The target is methylated-DNA--protein-cysteine methyltransferase.

Target sequence: MNTQTEFSQEVLKLIKSIPRGKVITYGDIARLAGHPHGARGVGWLLHSCTKSHNLPWQRVLKSRGALSFPANSHHYLLQKELLEKEDIIIINGHVDLKKYSWDGEP

Starting nanobody, numbered sequentially along its chain: QLQLVESGGGLVQAGGSMRLSCAASGTSSPGGMGWHRQAPGKQRELVARIISDVTIYDDSVKGRFTISRDNTKNTVYLQMNSLKVEDTAVYYCAAIPRSNIGREYWGQGTQVTVSS

The predicted pose of the binder on its target:
Amino acid sequence: MNTQTEFSQEVLKLIKSIPRGKVITYGDIARLAGHPHGARGVGWLLHSCTKSHNLPWQRVLKSRGALSFPANSHHYLLQKELLEKEDIIIINGHVDLKKYSWDGEP
Amino acid sequence: QLQLVESGGGLVQAGGSMRLSCAASGTSSPGGMGWHRQAPGKQRELVARIISDVTIYDDSVKGRFTISRDNTKNTVYLQMNSLKVEDTAVYYCAAIPRSNIGREYWGQGTQVTVSS
Repeated sequence: MNTQTEFSQEVLKLIKSIPRGKVITYGDIARLAGHPHGARGVGWLLHSCTKSHNLPWQRVLKSRGALSFPANSHHYLLQKELLEKEDIIIINGHVDLKKYSWDGEP
Repeated sequence: QLQLVESGGGLVQAGGSMRLSCAASGTSSPGGMGWHRQAPGKQRELVARIISDVTIYDDSVKGRFTISRDNTKNTVYLQMNSLKVEDTAVYYCAAIPRSNIGREYWGQGTQVTVSS
């Protein structure tokens, strides 16, 4: 059976649902999709599917709200710019999850 | 803190149907609600979740179970059709608070037993 395809579909649905101005961690997306150990799979999906699905990849962060790429790399700077355009404040490479975490609303 | 009240469990013959309900009460409505189940000797596993307008189902129940939510009553429902003996488990309502999407609150559970 195509179990990984179903995980992919559930994760893509969840990521597409993250509202502007809100963020979530890779681990929490995986847990919401029913696979609490699947954070690396979420990362792979974002790498593989962002362009083809126009995913809001910038809204998915590492644990504790860390941006997803090495500091000052091209993708780090792009993520930072996109989040700042959404009025999200980034301090020392981190977003305050208590303030900006998705609350399950559209 | 959220409080969850489950109802609707019991005994049903294989091939039958059953509907579970779970009402959430507390200071605020949850961001998501869902159902997990735990069969004897097994780990608790997600059955279905609704968060925002996204529904998520375990592969073993797709096409047979339907989750729905009445936001005016903060109540989630699980319609279970074409029940199988392997669906026998304690079913737990779960709620995800808006204040911390990484947390889940649990009901006390309701037994569902499917006889052959």

All structures and rankings here are computed rather than measured, with each mutation judged by its predicted interface.

What does I96T+G102A do to the nanobody? Both positions lie in CDR3, where I96 grazes target L32 and G102 grazes target D28 and R31.

Result: The variant ranks far lower than the start and has no reliable pose. Such faint contacts do not explain the drop, though either residue may help shape the loop.

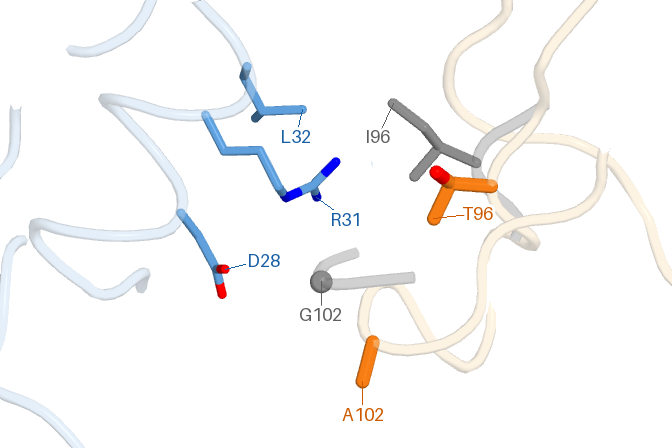
G102A and I96T overlaid on the earlier pose, with old side chains gray, new ones orange and target D28, R31 and L32 blue. Here and below, any dashes link polar atoms that lie close in one sampled model; a bond that most other predictions lack is treated as absent in the text.

How does R98K+G102N fare? In CDR3, R98 lies against target D103 and forms a salt bridge with E105, while the binder's G102 sits near target D28.

Result: It ranks much lower, with no dependable placement. Lysine preserves the charge, so suspicion leans toward the lost glycine, but the step does not separate the two.

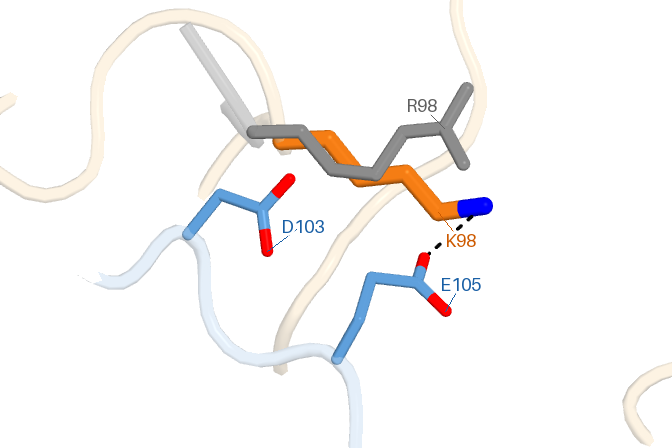
R98K beside target D103 and E105.

What about I51Y+E104S? I51 in CDR2 rests on target L32, W102 and G104, and E104 in CDR3 pairs with target R31.

Result: This pair also ranks far lower, and its pose is uncertain. A hydroxyl in a largely nonpolar patch could be responsible, as could removal of the salt bridge.

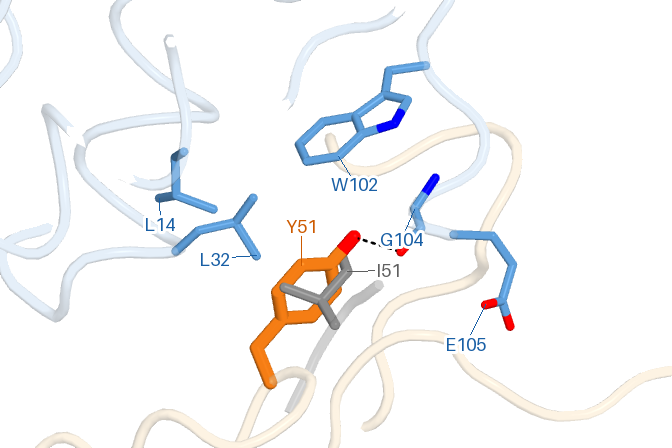
I51Y among target L14, L32, W102, G104 and E105.

Where does G31Q+V54W land? G31 in CDR1 brushes target D103 and G104, and V54 in CDR2 sits against target K13 and L14.

Result: Far lower than the start, without a clear pose. Tryptophan may be too bulky against the target helix, or CDR1 may need its flexible glycine.

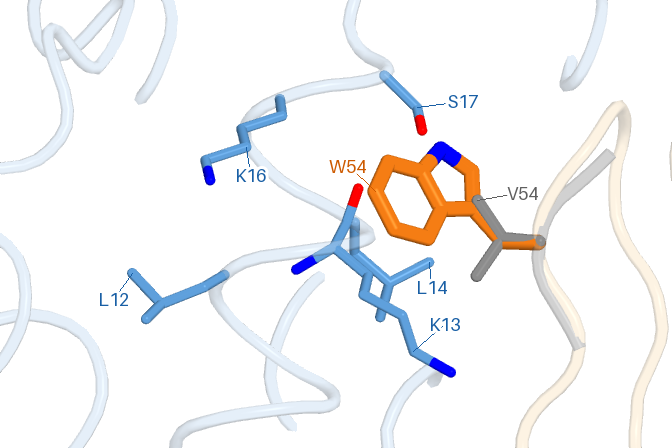
V54W overlaid on the earlier pose, near target K13, L14 and S17.

What follows from S52A+Y57Q? In CDR2, S52 touches target P106 and shares a backbone hydrogen bond with G104, while the binder's Y57 hardly reaches target E10.

Result: The design ranks higher and becomes the running best, with both mutations kept. A52 retains serine's contacts and adds target E105, and Q57 gains a backbone-mediated hydrogen bond to target E10. In the framework, D59 gains a similar bond to target E6, while K62 loses its salt bridge to that residue. CDR2 may now sit more snugly, through either mutation or both.

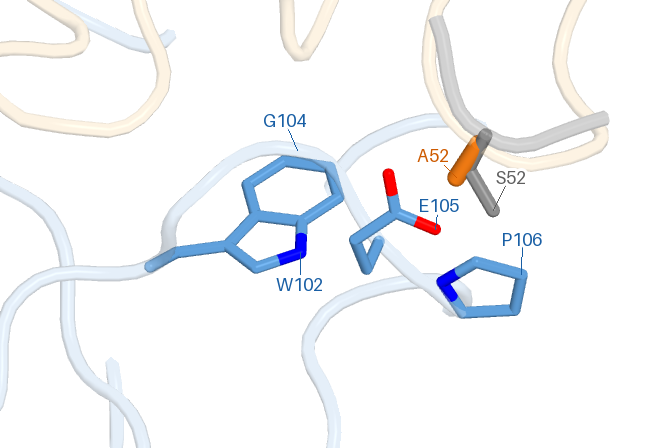
S52A with target W102, G104, E105 and P106.

How does R98F+I101E compare? The binder's R98 pairs with target E105, and I101 in CDR3 nestles against target I24, L32 and W102.

Result: It ranks far lower than the running best and cannot be placed reliably. Removing a positive charge and adding a negative one probably suits this partly acidic, partly hydrophobic surface poorly.

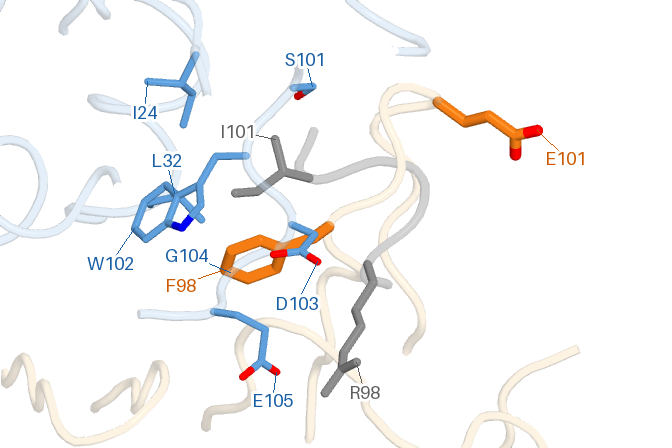
R98F and I101E overlaid on the earlier pose, near target I24, L32, W102, D103 and E105.

What happens with I51F+R98K? The binder's I51 now touches target L32 and G104, and its R98 meets target D103 and E105.

Result: The pair ranks higher, and both mutations join the running best. F51 spans target L32, W102, D103 and G104, while K98 keeps the salt bridge to target E105. The binder's I101 trades target L32 for D28 and D103, and its A52 trades target P106 for G104. The phenyl ring plausibly fills the patch better without tyrosine's polar hydroxyl, although its contribution is not isolated.

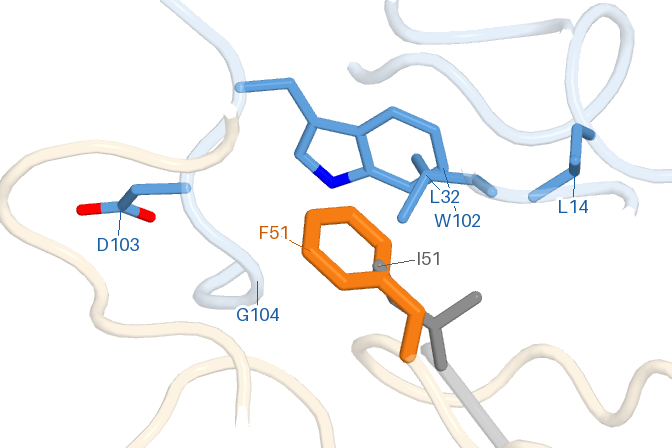
I51F among target L14, L32, W102, D103 and G104.

What does R49K+A52G bring? In CDR2, R49 hydrogen-bonds to the backbone of target R31 and L32, and A52 leans on target W102 and G104.

Result: A much lower rank, and no trustworthy pose. Lysine may fail to reproduce arginine's spread of hydrogen bonds, while glycine removes a methyl group and may loosen the loop.

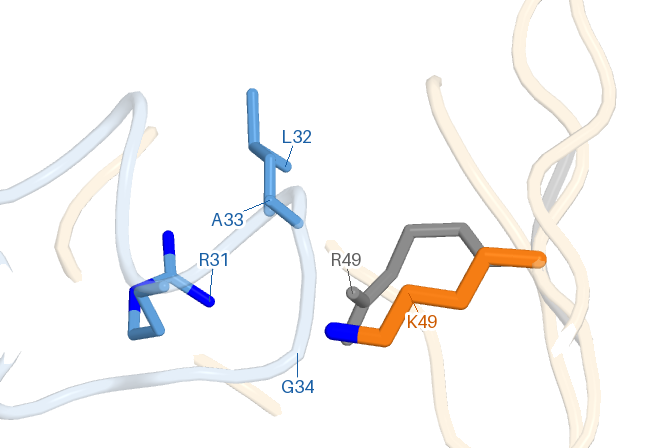
R49K overlaid on the earlier pose, beside target R31, L32, A33 and G34.

How about A52S+I101L? The binder's A52 contacts target W102 and G104. Its I101 meets target I24, D28 and D103, with a backbone hydrogen bond to R31.

Result: The variant ranks far lower. S52 keeps alanine's neighbours and bonds to the backbone of target G104, but L101 loses target D103 and the R31 bond. Side-chain branching may matter at 101, though these modest changes hardly account for so large a drop.

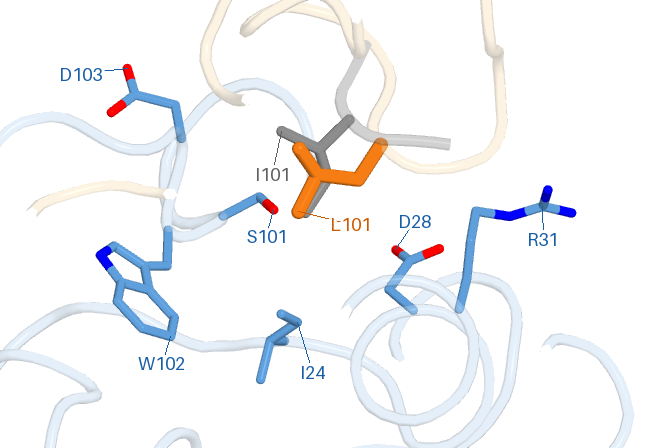
I101L near target I24, D28, R31 and D103.

What comes of D58G+G102R? D58 in CDR2 sits close to the like-charged target E6, and G102 in CDR3 only skims target D28 and R31.

Result: This step ranks higher, and the running best takes on both mutations. R102 forms a salt bridge with target D28, while G58 makes no lasting contact. The binder's D59 now hydrogen-bonds to target H35 instead of E6. Target R31 loses its salt bridge with binder E104 but is also no longer close to the positive charge of binder R49. Less repulsion and the new charge pair could both contribute.

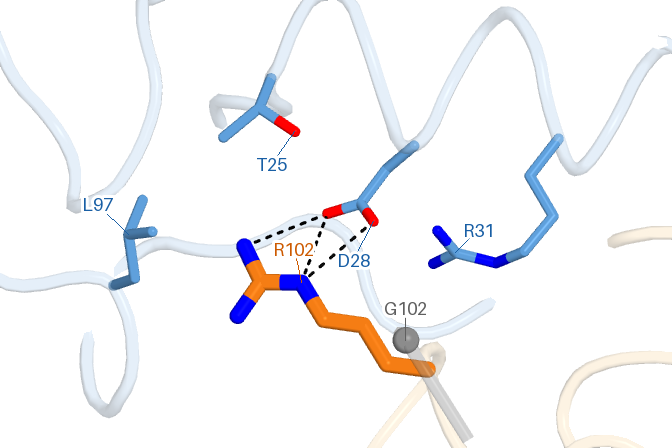
G102R with target T25, D28, R31 and L97.

Where does A52S+R102A rank? The binder's A52 lies against target W102 and G104, bonding to the latter's backbone, and its R102 pairs with target D28.

Result: Far lower than the running best. S52 merely brushes target E105 and P106, and A102 scarcely reaches target D28 and R31. Hydrogen bonds to target E10 and H35 vanish too, suggesting that the local losses unsettle the wider interface.

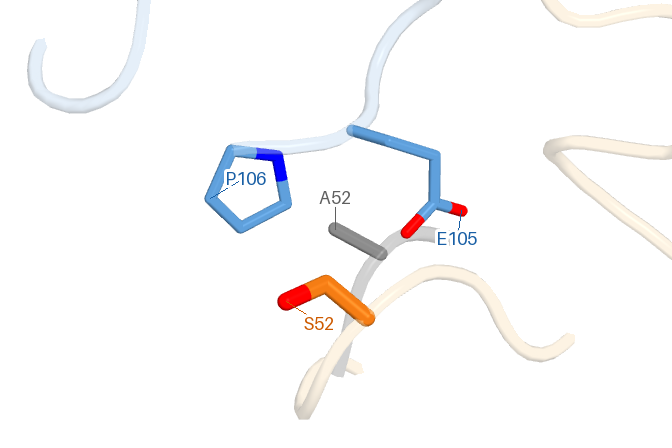
A52S near target E105 and P106, with the old binder overlaid on the new pose.

What is the effect of I56N+R102Y? I56 in CDR2 sits among target E10, L14 and A33, and the binder's R102 bridges to target D28.

Result: The design ranks much lower, with its pose unresolved. Losing a hydrophobic contact, a charge pair or both is the likely cause.

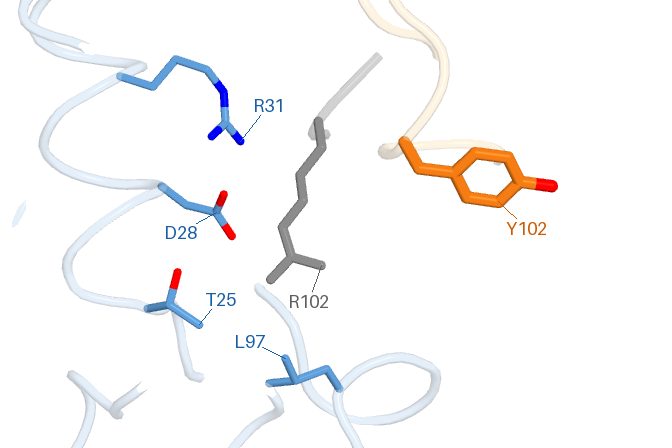
R102Y overlaid on the earlier pose, near target T25, D28, R31 and L97.

How does R49K+Q57Y turn out? The binder's R49 bonds to the backbone of target R31 and L32, and its Q57 bonds to target E10.

Result: It ranks far lower. K49 holds target L32 but not R31, and Y57 only grazes target E10. In the framework, K62 gains a salt bridge to target E10 while D59 loses target H35. The thinner hydrogen-bond network probably outweighs the added charge pair.

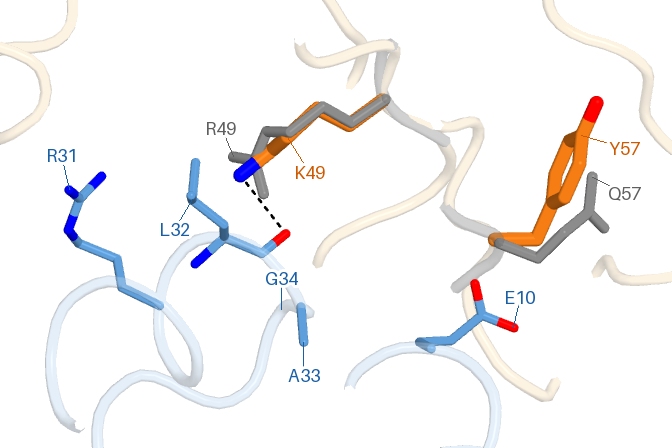
R49K and Q57Y with target E10, R31, L32, A33 and G34.

And R49E+I101T? The binder's R49 engages the target backbone at R31 and L32, while its I101 touches target I24, D28 and D103.

Result: The rank is far lower, and no firm pose emerges. Glutamate cannot donate arginine's hydrogen bonds and threonine offers less nonpolar surface, so either could be at fault.

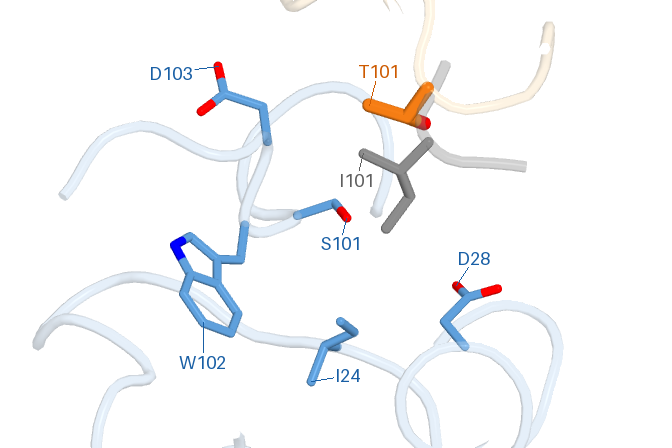
I101T overlaid on the earlier pose, near target I24, D28 and D103.

What does R49Y+V54Q do? Besides its hydrogen bonds, the binder's R49 rests on target L32, and its V54 rests on target K13 and L14.

Result: This variant ranks much lower and lacks a reliable placement. Tyrosine is unlikely to match arginine's bonds, and glutamine may be too long or polar for valine's site.

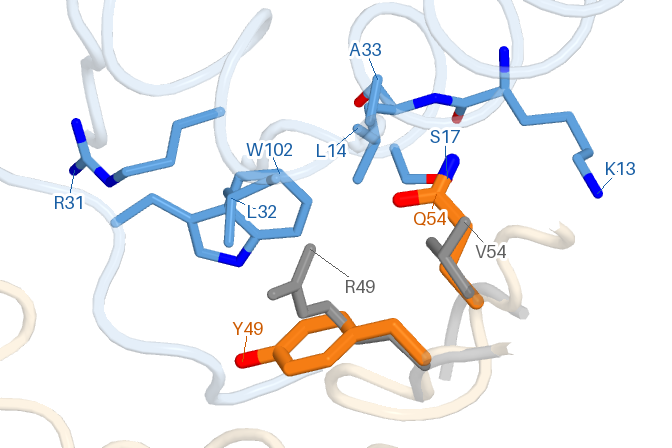
R49Y and V54Q overlaid on the earlier pose, near target K13, L14, R31 and L32.

How does Q57Y+I101L fare? The binder's Q57 bonds to target E10, and its I101 contacts target I24, D28 and D103.

Result: It ranks lower, though less steeply than R49K+Q57Y. Y57 again loses the bond to target E10, with the same framework changes. L101 gives up target D103 but gains a backbone hydrogen bond to target R31. The losses seem to outweigh the gains.

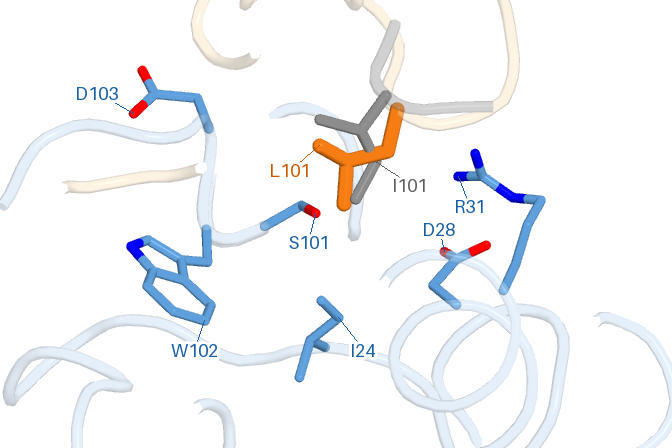
I101L beside target I24, D28, R31 and D103.

What about K98Y+R102A? These CDR3 residues form salt bridges with target E105 and D28, respectively.

Result: The pair ranks far lower, with no convincing pose. Removing both positive charges probably leaves CDR3 poorly matched to its acidic neighbours.

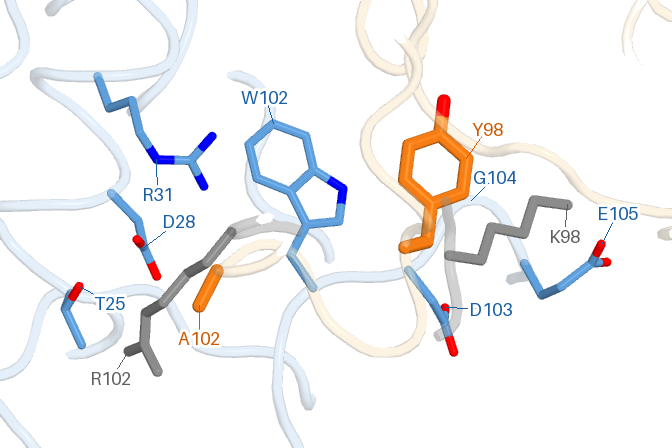
K98Y and R102A with target D28, R31, D103 and E105.

Which design ranks highest overall? It carries S52A+Y57Q, I51F+R98K and D58G+G102R, ranks far higher than the start, and has a confidently predicted interface.

Final sequence: QLQLVESGGGLVQAGGSMRLSCAASGTSSPGGMGWHRQAPGKQRELVARIFADVTIQGDSVKGRFTISRDNTKNTVYLQMNSLKVEDTAVYYCAAIPKSNIRREYWGQGTQVTVSS

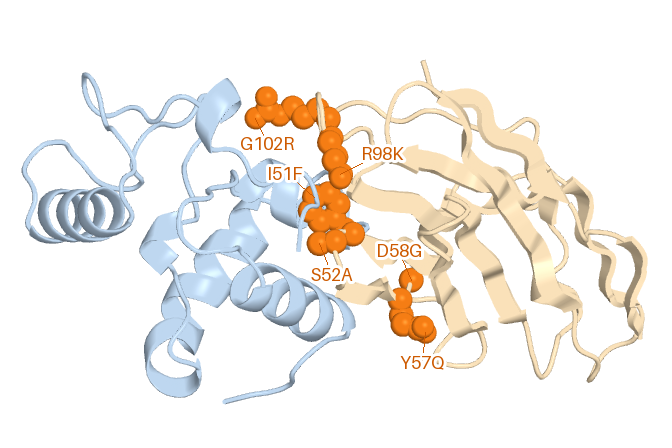
The final complex, with the target pale blue, the binder pale orange and side chains that differ from the start as orange spheres.

What does this target want from a binder? The predictions favor an interface carried by CDR2 and CDR3, although paired mutations leave each position's share uncertain. In CDR2, they favor arginine at 49 to bond to the backbone of target R31 and L32, phenylalanine at 51 over target L32 and W102, and a small alanine at 52 beside target G104. Compact hydrophobic residues at 54 and 56 cover target L14, glutamine at 57 accompanies a hydrogen bond to target E10, and glycine at 58 removes a negative charge near target E6.

In CDR3, the predictions favor positive side chains at 98 and 102, facing target E105 and D28, with isoleucine at 101 against target I24. They disfavor variants that replace the binder's R49 or I101, remove those positive charges, put serine or glycine at 52, crowd 54, or bring polar groups into the hydrophobic contacts at 51, 54 and 56.